# A nanobody against a DUF2845 domain: reading an interface one round at a time

The target is a DUF2845 domain-containing protein from the bacterium Marinobacterium lutimaris; DUF marks a domain of unknown function.

Target sequence: MKKALSAAIIAASLLAATQAHALRIDKPGGGSVLIDAGDSITKVRNTLGRPTAWDTAKVCKSPTRSSCRGDKAWGTRYQYQANGRTYIIDEYDGIVTQVEVLR

The site is a strand surface with loops at its edge. Trp54, Thr56, Lys58, Ala73, Trp74, Gly75, Thr76, Tyr78, Glu91 and Tyr92 lie on strands, Arg50, Pro51, Asp93 and Gly94 in loops, and Arg45 in a helix. It therefore offers aromatic faces, small patches and charges of both signs.

The binder is a nanobody, a single antibody domain that reaches its target mainly through three loops, CDR1, CDR2 and CDR3. Its residues are numbered sequentially, not by an antibody scheme.

Starting nanobody: QVQLVESGGGLVQAGGSLRLSCAASGSIIEIIIMGWYRQAPGKQRELVAAIIRSGGTDYADSVKGRFTISRDNAKNTVYLQMNSLKPGDTAVYYCNLKAETPGGIEHYWGQGTQVTVSS

Predicted starting complex, target first:
Amino acid sequence: MKKALSAAIIAASLLAATQAHALRIDKPGGGSVLIDAGDSITKVRNTLGRPTAWDTAKVCKSPTRSSCRGDKAWGTRYQYQANGRTYIIDEYDGIVTQVEVLR
Amino acid sequence: QVQLVESGGGLVQAGGSLRLSCAASGSIIEIIIMGWYRQAPGKQRELVAAIIRSGGTDYADSVKGRFTISRDNAKNTVYLQMNSLKPGDTAVYYCNLKAETPGGIEHYWGQGTQVTVSS
Repeated sequence: MKKALSAAIIAASLLAATQAHALRIDKPGGGSVLIDAGDSITKVRNTLGRPTAWDTAKVCKSPTRSSCRGDKAWGTRYQYQANGRTYIIDEYDGIVTQVEVLR
Repeated sequence: QVQLVESGGGLVQAGGSLRLSCAASGSIIEIIIMGWYRQAPGKQRELVAAIIRSGGTDYADSVKGRFTISRDNAKNTVYLQMNSLKPGDTAVYYCNLKAETPGGIEHYWGQGTQVTVSS
């Protein structure tokens, strides 16, 4: 897994911060899984596998479905490709704190 | 797969100092974040300090100016220098590592080391 894309992806995710969304993943055998702020990062890995990129970033410390209005701290920003889109998932202390889509 | 070995805890008088160490070993591709958490009886575990590879840090407000986190990247070791200790710093201190391994990115915890500050 490479960090080579992190600067461009992180800059693009700031623009997408105005579009906080839950991520719905359709399963091959039917049904779906919802990834949202508040979920364990383990659920993300079990649902989506390895991220396409990641880097450290100042992320929201608490789950939010809007822009982060609280404290930020060093956590991890993950990039995932799903549903023909790029998703940015911020995680602090094992918990997803934001999910954003890049269009 | 990843093991954390903590040392340096103990009993100390208020105003004293302790230095905690935590060495990481195992199948580690990259250490993302290293840090220290603490938990006092009847309280939730709280972050004390964290450090990323490039040297960026976070501290709890209650320890700013008294505690210093540092890391030795060559040894995969994180340190917490605790100065001007207060009875309120009494807790079990846990080393935490967020690391990429062949199995993915995971959090790893040490077993904890007791720090007791007597008045």

At the start, binder Asp58 pairs with target Lys58, Glu100 with Arg50, Glu106 with Arg45, and Lys98 with Glu91. Binder Ile32, Ile33, Ile52 and Ile105 supply greasy contacts. All structures here are modelled, and every effect on binding is a computed prediction, not a measurement.

## Round 1: p.Ile32Phe and p.Asp58Glu

In CDR1, Ile32 rests against target Trp54; the substitution makes it aromatic and larger. In CDR2, Asp58 forms a salt bridge with Lys58, lies against Ala73 and Trp74, and its side chain hydrogen-bonds to the backbone of Trp74. Glutamate keeps the charge on a longer side chain.

The pair is predicted to be strongly deleterious, and the starting design stands. The model gives no reliable placement for either new residue. The extra length at 58 may disturb a compact set of contacts, but the two changes cannot be separated.

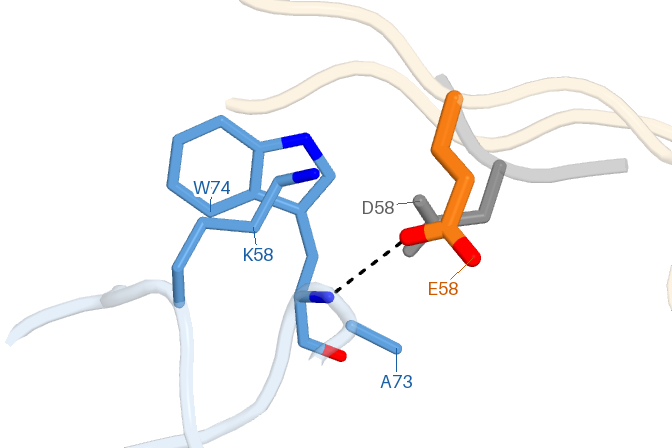
Close-up of p.Asp58Glu with target Lys58, Ala73 and Trp74; the old side chain is gray, the new one orange and the target's residues blue. Only one of the repeated predictions is pictured each time, with dashes for its possible hydrogen bonds; the text follows the consensus of the predictions, so the two can differ.

## Round 2: p.Asn96Arg and p.Ile105Leu

Both positions are in CDR3. Asn96 has no steady contact with the target, while Ile105 lies against Trp54. One substitution adds a positive charge; the other reshapes a greasy side chain.

Together they are predicted to be beneficial, and both are carried forward. Arg96 now forms a salt bridge with target Asp93 and lies against it, and Leu105 touches Tyr78 as well as Trp54. Opposite charges at 96 and wider greasy contact at 105 are plausible reasons, though their shares are unknown.

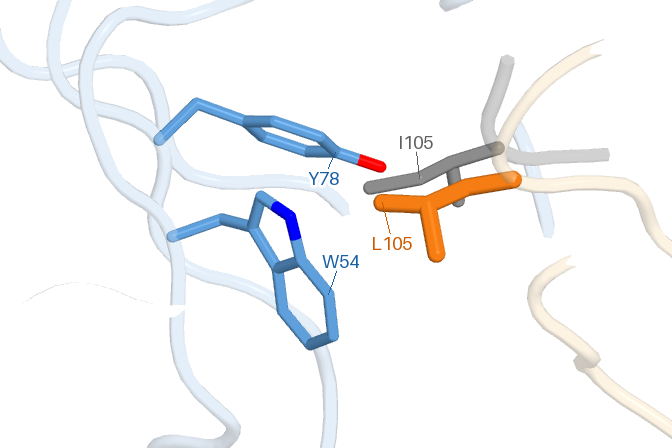
Close-up of p.Ile105Leu with target Trp54 and Tyr78.

## Round 3: p.Lys98Gly and p.Gly103Ala

Lys98, in CDR3, hydrogen-bonds to target Thr76 and Tyr78 and pairs with Glu91. Gly103, further along the loop, hydrogen-bonds to Arg45 through its own backbone. Glycine at 98 removes the whole side chain; alanine at 103 adds one methyl group.

This pair is predicted to destabilize the complex severely, so the best design so far is unchanged. No dependable pose emerges. Losing the positive charge that faces Glu91 is a likely contributor, but the change at 103 is not excluded.

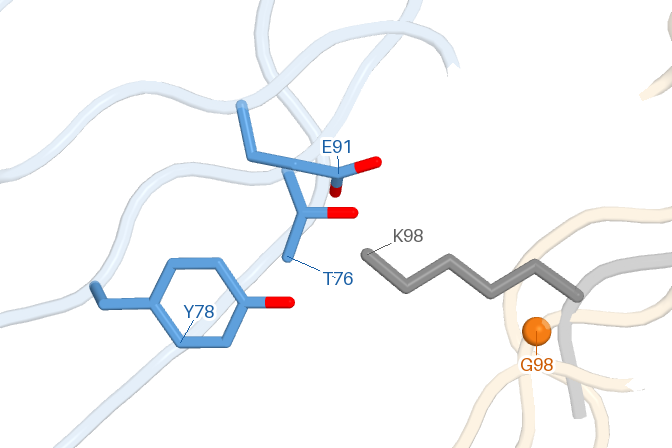
Close-up of p.Lys98Gly with target Thr76, Tyr78 and Glu91.

## Round 4: p.Arg96Asn and p.Gly103Tyr

The first substitution restores asparagine where Arg96 pairs with target Asp93. The second puts a large aromatic ring at Gly103, whose backbone bonds to Arg45.

The result is predicted to be deleterious, and neither change is kept. Asn96 and Tyr103 both lack steady target contacts. Binder His107 gains contact with Asp93 and a side-chain hydrogen bond to the backbone of Gly94, evidently without making up the deficit. Loss of the charge opposite Asp93 probably matters.

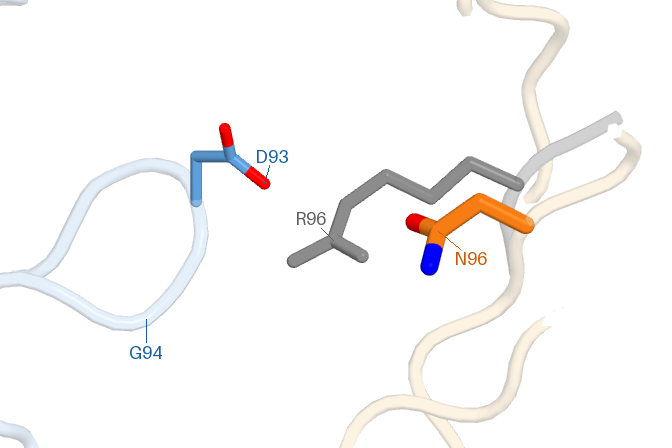
Close-up of p.Arg96Asn with target Asp93 and Gly94.

## Round 5: p.Asp58Ser and p.Leu105Arg

Serine at 58 stays polar but gives up the negative charge that meets target Lys58. Arginine at 105 replaces a greasy side chain lying against Trp54 and Tyr78 with a long, charged one.

The combination is predicted to be strongly deleterious; the best design so far remains in place. The interface is not confidently modelled. Each substitution removes a well-matched feature, one a charge and the other a greasy surface, so either could be responsible.

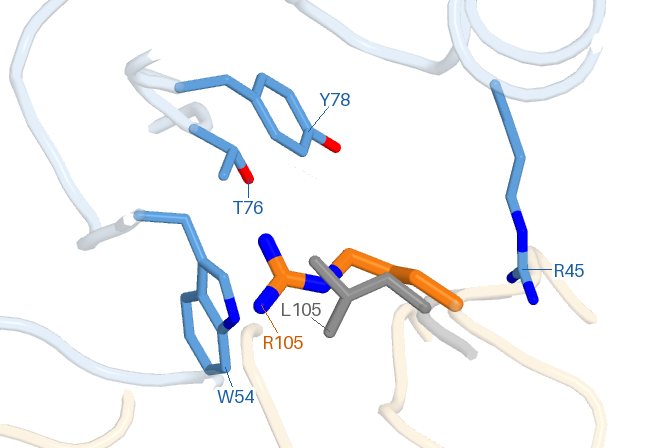
Close-up of p.Leu105Arg, laid onto the earlier design's pose, with target Arg45, Trp54, Thr76 and Tyr78.

## Round 6: p.Arg96His and p.Glu100Trp

Arg96 again faces target Asp93, and histidine would usually carry much less positive charge. Glu100, also in CDR3, now makes only marginal contact with Trp54, having left its starting partner Arg50. Tryptophan there is bulky and uncharged.

The pair is predicted to destabilize the complex by a large margin and is dropped. Neither new side chain has a trustworthy position. The weakened charge at 96 fits the result, as does the bulk at 100.

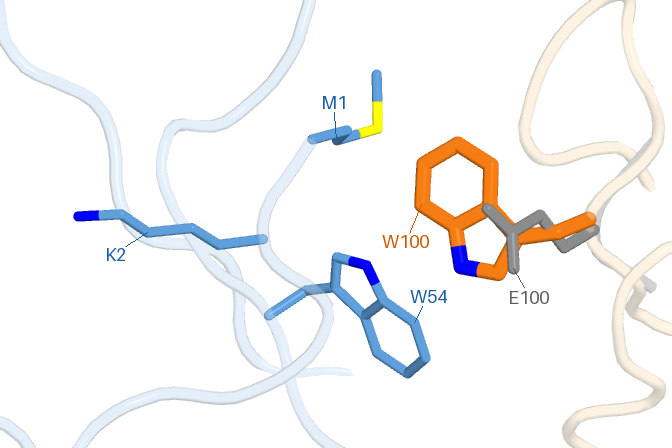
Close-up of p.Glu100Trp with target Met1, Lys2 and Trp54.

## Round 7: p.Ile32Leu and p.Gly103Lys

Ile32 lies against target Trp54 in CDR1; leucine is the same size but branches differently. In CDR3, lysine gives Gly103 a long, positively charged side chain near Arg45, to which the glycine backbone is bonded.

The two together are predicted to be beneficial, and both join the best design so far. Leu32 now rests on Thr56, Lys103 has only slight contact with Arg45, and binder Glu100 settles against Trp54. The shift at 32 may help, but nothing isolates it, and the contacts do not explain a gain from Lys103.

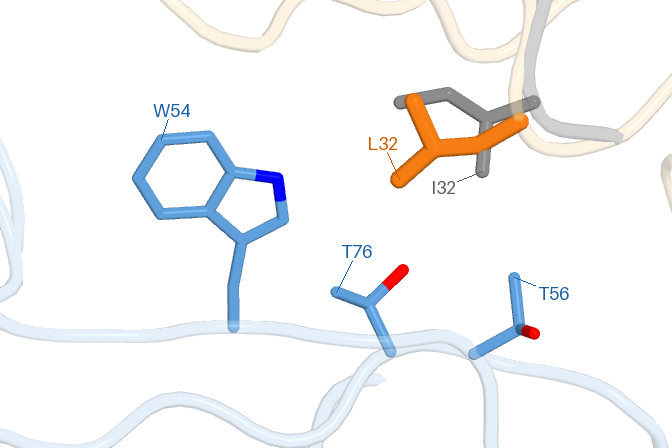
Close-up of p.Ile32Leu with target Trp54, Thr56 and Thr76.

## Round 8: p.Gly56Ser and p.Asp58Gly

Gly56 sits in CDR2 and only grazes target Trp74; serine adds a small polar group. Two residues on, glycine strips Asp58 of the side chain that reaches Lys58, Ala73 and Trp74.

Predicted binding suffers badly: the pair is strongly deleterious, and neither change advances. The pose is too uncertain to read. Removing every side-chain contact at 58 is the simpler explanation, though serine's part is untested here.

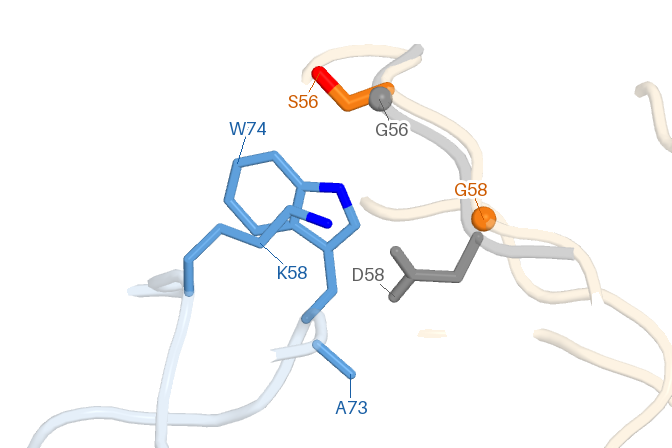
Close-up of p.Asp58Gly and p.Gly56Ser, laid onto the earlier design's pose, with target Lys58, Ala73 and Trp74.

## Round 9: p.Ile33Leu and p.Asp58Lys

Ile33, in CDR1, touches target Thr56 and Gly75. Leucine keeps its size and greasiness but changes its shape. Lysine at 58 reverses the charge facing Lys58.

The outcome is predicted to be strongly deleterious, leaving the best design so far untouched. No convincing interface is recovered. Two positive charges would repel at 58, a probable cause, but the altered shape at 33 may also count.

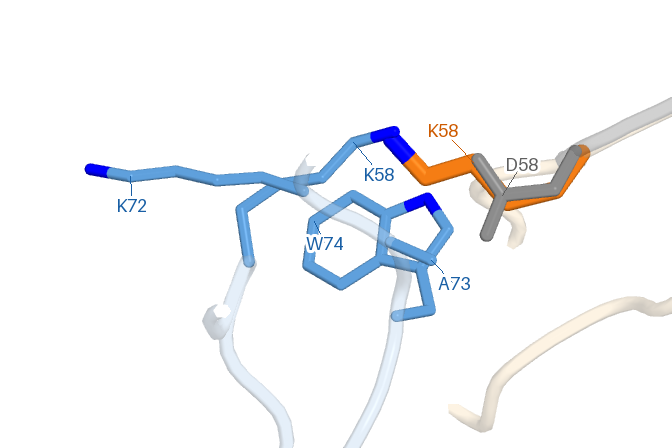
Close-up of p.Asp58Lys, laid onto the earlier design's pose, with target Lys58, Lys72, Ala73 and Trp74.

## Round 10: p.Leu32Ile and p.Arg96His

Here Leu32, resting on target Thr56, returns to isoleucine, while Arg96, paired with Asp93, becomes histidine.

Together they are predicted to destabilize the complex strongly, and both are rejected. Ile32 goes back to Trp54, and His96 finds no steady partner. Binder Tyr37, a framework residue, loses its hydrogen bond to Asp93, and Lys98 loses contact with Thr76; a new backbone hydrogen bond from Pro102 to Arg50 does not compensate. Weaker charge pairing at Asp93 is a reasonable inference.

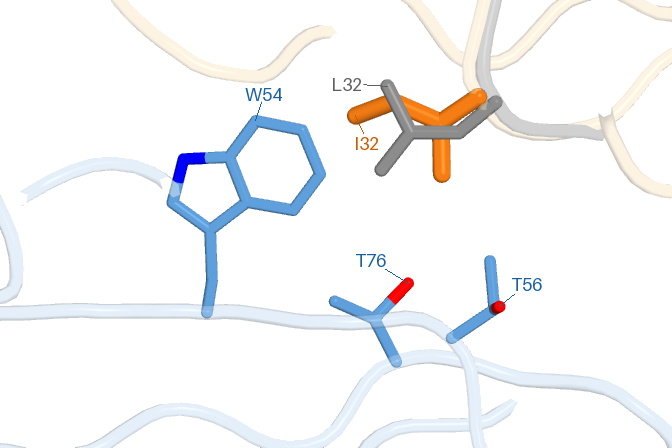
Close-up of p.Leu32Ile with target Trp54, Thr56 and Thr76.

## Round 11: p.Ile29Lys and p.Glu100Asp

Ile29, in CDR1, has no steady target contact; lysine makes it charged. Glu100 lies against target Trp54, and aspartate keeps its charge on a shorter side chain.

The pair is predicted to be beneficial and is carried forward. Asp100 forms a salt bridge with Arg50, and binder Leu105 adds contact with Pro51. Lys29, however, sits near Arg50 with the same charge, so the contacts do not explain any benefit from it. The restored pairing at 100 is the more readable feature.

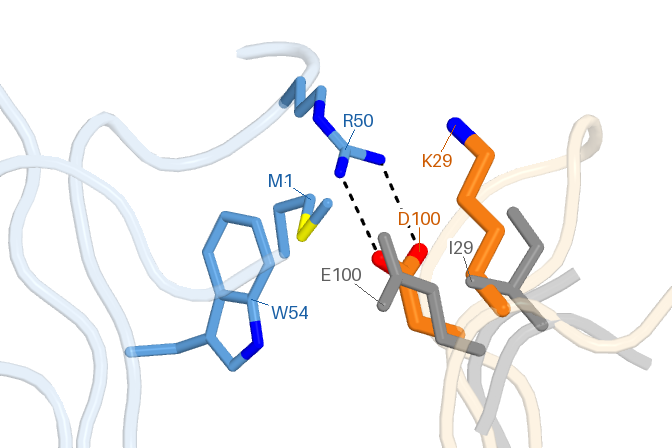
Close-up of p.Glu100Asp and p.Ile29Lys with target Met1, Arg50 and Trp54.

## Round 12: p.Ile52Leu and p.Asp58Asn

Ile52, in CDR2, rests on target Thr56 and Trp74; leucine is a same-sized greasy replacement. Asparagine at 58 closely matches aspartate in size but lacks its charge.

The prediction is strongly deleterious, so the best design so far holds. Neither residue is placed with confidence. Loss of the charge facing Lys58 is a likely factor, while the effect at 52 stays unresolved.

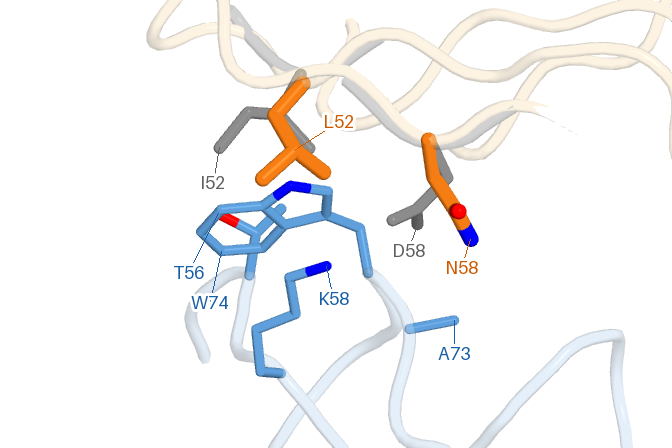
Close-up of p.Asp58Asn and p.Ile52Leu, laid onto the earlier design's pose, with target Thr56, Lys58, Ala73 and Trp74.

## Round 13: p.Gly56Ser and p.Arg96Asn

Serine again replaces Gly56, which skims target Trp74, and asparagine again replaces Arg96, the partner of Asp93.

The substitutions are predicted to be deleterious and are not retained. Ser56 does gain contact with Trp74, but Asn96 has no steady partner, and the backbone of Leu105 loses its hydrogen bond to Arg45. The missing charge at 96 offers a plausible reason.

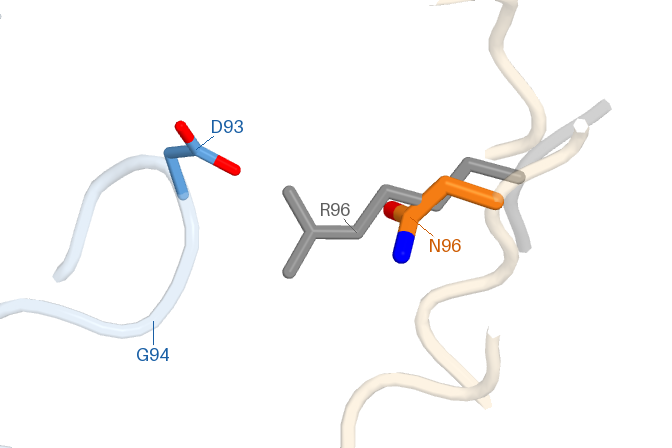
Close-up of p.Arg96Asn with target Asp93 and Gly94.

## Round 14: p.Ile33Arg and p.Asp100Glu

Arginine replaces Ile33, a compact greasy residue against target Thr56 and Gly75. Glutamate lengthens Asp100, which pairs with Arg50.

This pair is predicted to destabilize the complex, and the best design so far stays. Arg33 gains a salt bridge with Asp93, a hydrogen bond to Tyr92 and another to the backbone of Trp74. Lys98 also gains a hydrogen bond to Thr76. Yet Glu100 moves onto Trp54, Lys29 is no longer near Arg50, and Leu105 leaves Pro51. New polar contacts evidently do not offset the losses, perhaps including the pairing at Arg50.

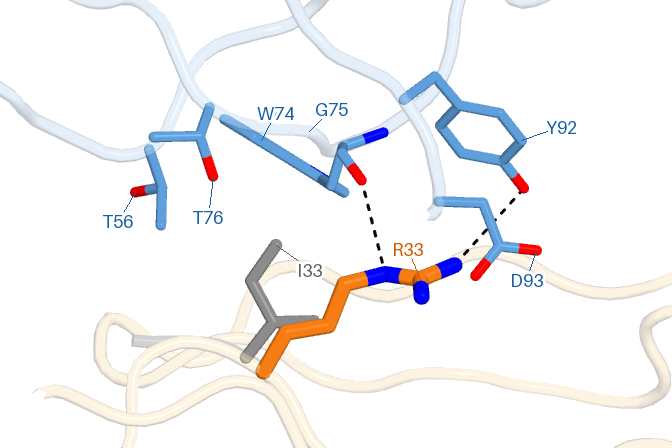
Close-up of p.Ile33Arg with target Thr56, Trp74, Gly75, Thr76, Tyr92 and Asp93.

## Round 15: p.Ile33Leu and p.Gly56Ile

Leucine alters the shape of Ile33 beside target Thr56 and Gly75. Isoleucine puts a branched, greasy side chain at Gly56, near Trp74.

Together they are predicted to be strongly deleterious, and neither is adopted. The model offers no settled interface. Added bulk at 56 or the new shape at 33 could be poorly accommodated; the round cannot say which.

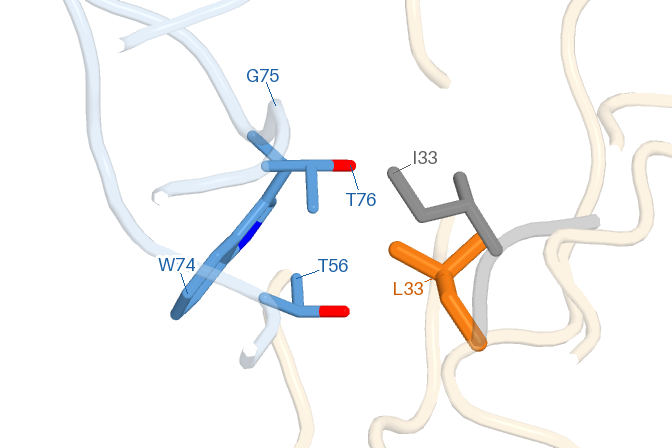
Close-up of p.Ile33Leu with target Thr56, Trp74, Gly75 and Thr76.

## Round 16: p.Lys29Gln and p.Asp100Gln

Glutamine removes the positive charge of Lys29 near target Arg50. At 100, it removes the negative charge that pairs with the same arginine.

The double substitution is predicted to be deleterious; Lys29 and Asp100 are kept. Gln29 has no steady contact, Gln100 lies on Trp54, and Leu105 leaves Pro51. A new backbone hydrogen bond from Lys103 to Arg45 is not enough. Losing the charge opposite Arg50 is the likeliest reason.

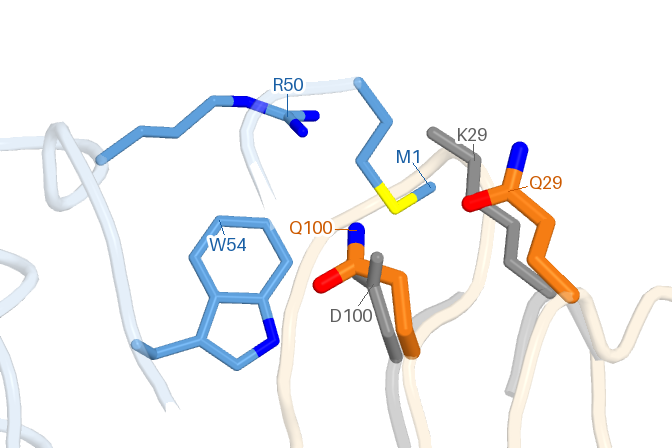
Close-up of p.Asp100Gln and p.Lys29Gln with target Met1, Arg50 and Trp54.

## Round 17: p.Ile33Ala and p.Gly104Asp

Alanine trims Ile33, reducing the greasy surface available to target Thr56 and Gly75. Aspartate gives Gly104, a CDR3 residue just touching Arg50, a negative charge.

The pair is predicted to be strongly deleterious and goes no further. Its contacts cannot be read reliably. Lost greasy surface at 33 is a possible cause; the opposite charge near Arg50 brings no visible rescue.

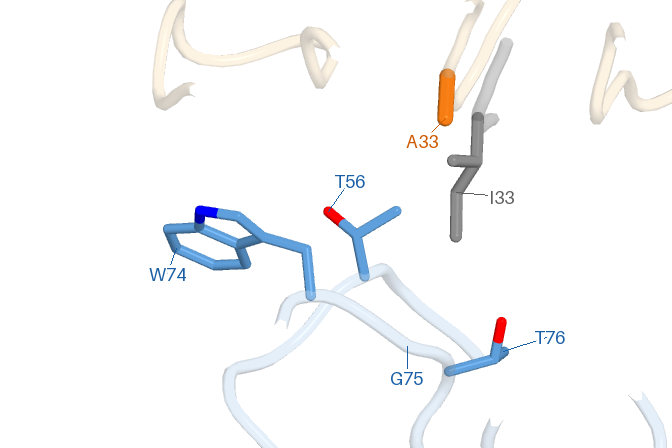
Close-up of p.Ile33Ala with target Thr56, Trp74, Gly75 and Thr76.

## Round 18: p.Asp58Ile and p.Leu105Tyr

Isoleucine swaps the charge of Asp58 for a greasy side chain beside target Lys58. Tyrosine brings a ring to 105, where Leu105 touches Pro51, Trp54 and Tyr78 and its backbone bonds to Arg45.

Predicted stability falls sharply: the pair is strongly deleterious, and the best design so far survives intact. No firm pose results. An uncharged residue facing Lys58 is a credible problem, and the larger ring at 105 may be another.

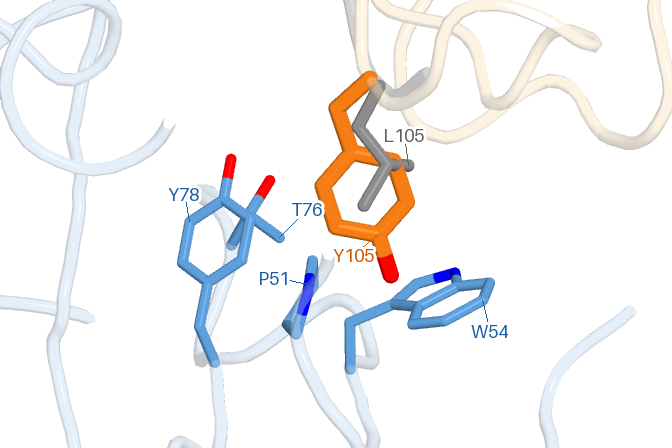
Close-up of p.Leu105Tyr, laid onto the earlier design's pose, with target Pro51, Trp54, Thr76 and Tyr78.

## Round 19: p.Gly56Glu and p.Asp100Glu

Glutamate gives Gly56 a long, negatively charged side chain near target Trp74. At 100, it lengthens the partner of Arg50 without changing its charge.

The pair is predicted to be deleterious and is set aside. Glu56 lies against Trp74, Glu100 shifts to Trp54, and Lys98 gains a hydrogen bond to Thr76. Contacts from Leu105 to Pro51 and from His107 to Asp93 disappear. The longer side chain at 100 may favor Trp54 over Arg50.

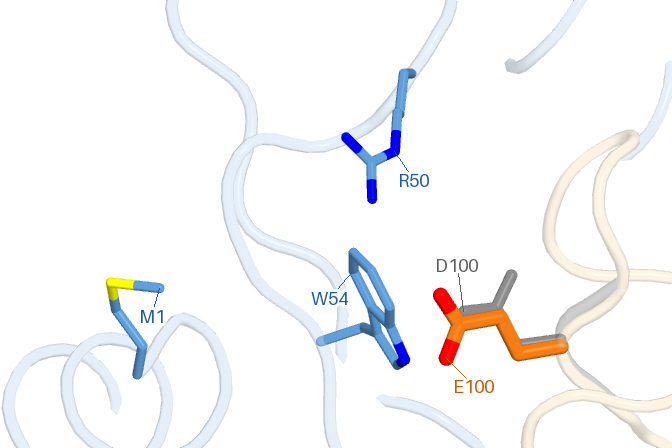
Close-up of p.Asp100Glu with target Met1, Arg50 and Trp54.

## The overall best design

The overall best is the design formed in round 11. It carries p.Ile29Lys, p.Ile32Leu, p.Asn96Arg, p.Glu100Asp, p.Gly103Lys and p.Ile105Leu, a set predicted to be strongly beneficial relative to the start.

Final nanobody: QVQLVESGGGLVQAGGSLRLSCAASGSIKEILIMGWYRQAPGKQRELVAAIIRSGGTDYADSVKGRFTISRDNAKNTVYLQMNSLKPGDTAVYYCRLKADTPKGLEHYWGQGTQVTVSS

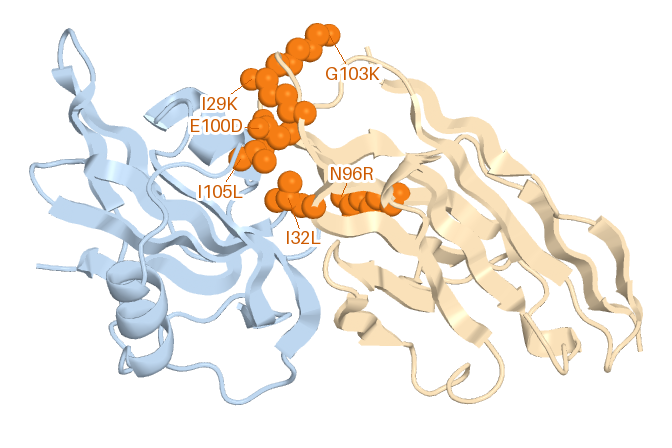
The whole final complex, with the target pale blue, the binder pale orange and the side chains that differ from the start as orange spheres.

## What this target wants from a binder

The predictions favor matched charges around a greasy center. Binder position 58 appears to want aspartate, facing target Lys58: longer, neutral, reversed and missing side chains all fare far worse, though always alongside another change. Position 96 favors arginine opposite Asp93; asparagine and histidine do worse in every pairing tried. Position 100 favors a short negative side chain for Arg50, since glutamate and glutamine drift to Trp54. Lysine at 98 suits Glu91, on the evidence of one paired test.

In the center, keep isoleucine at 33 and 52 and leucine at 105, against Thr56, Trp74, Gly75, Trp54, Tyr78 and Pro51. Leucine at 32 is also favored, with less certainty. Avoid charge at 33 or 105, and do not assume that a similar greasy residue is interchangeable. Glycine at 56 is the cautious choice, because no replacement there accompanies a gain. Lysines at 29 and 103 belong to the best design, but their contacts do not show why. Every substitution was tested in a pair, so these are preferences to test singly, not settled rules.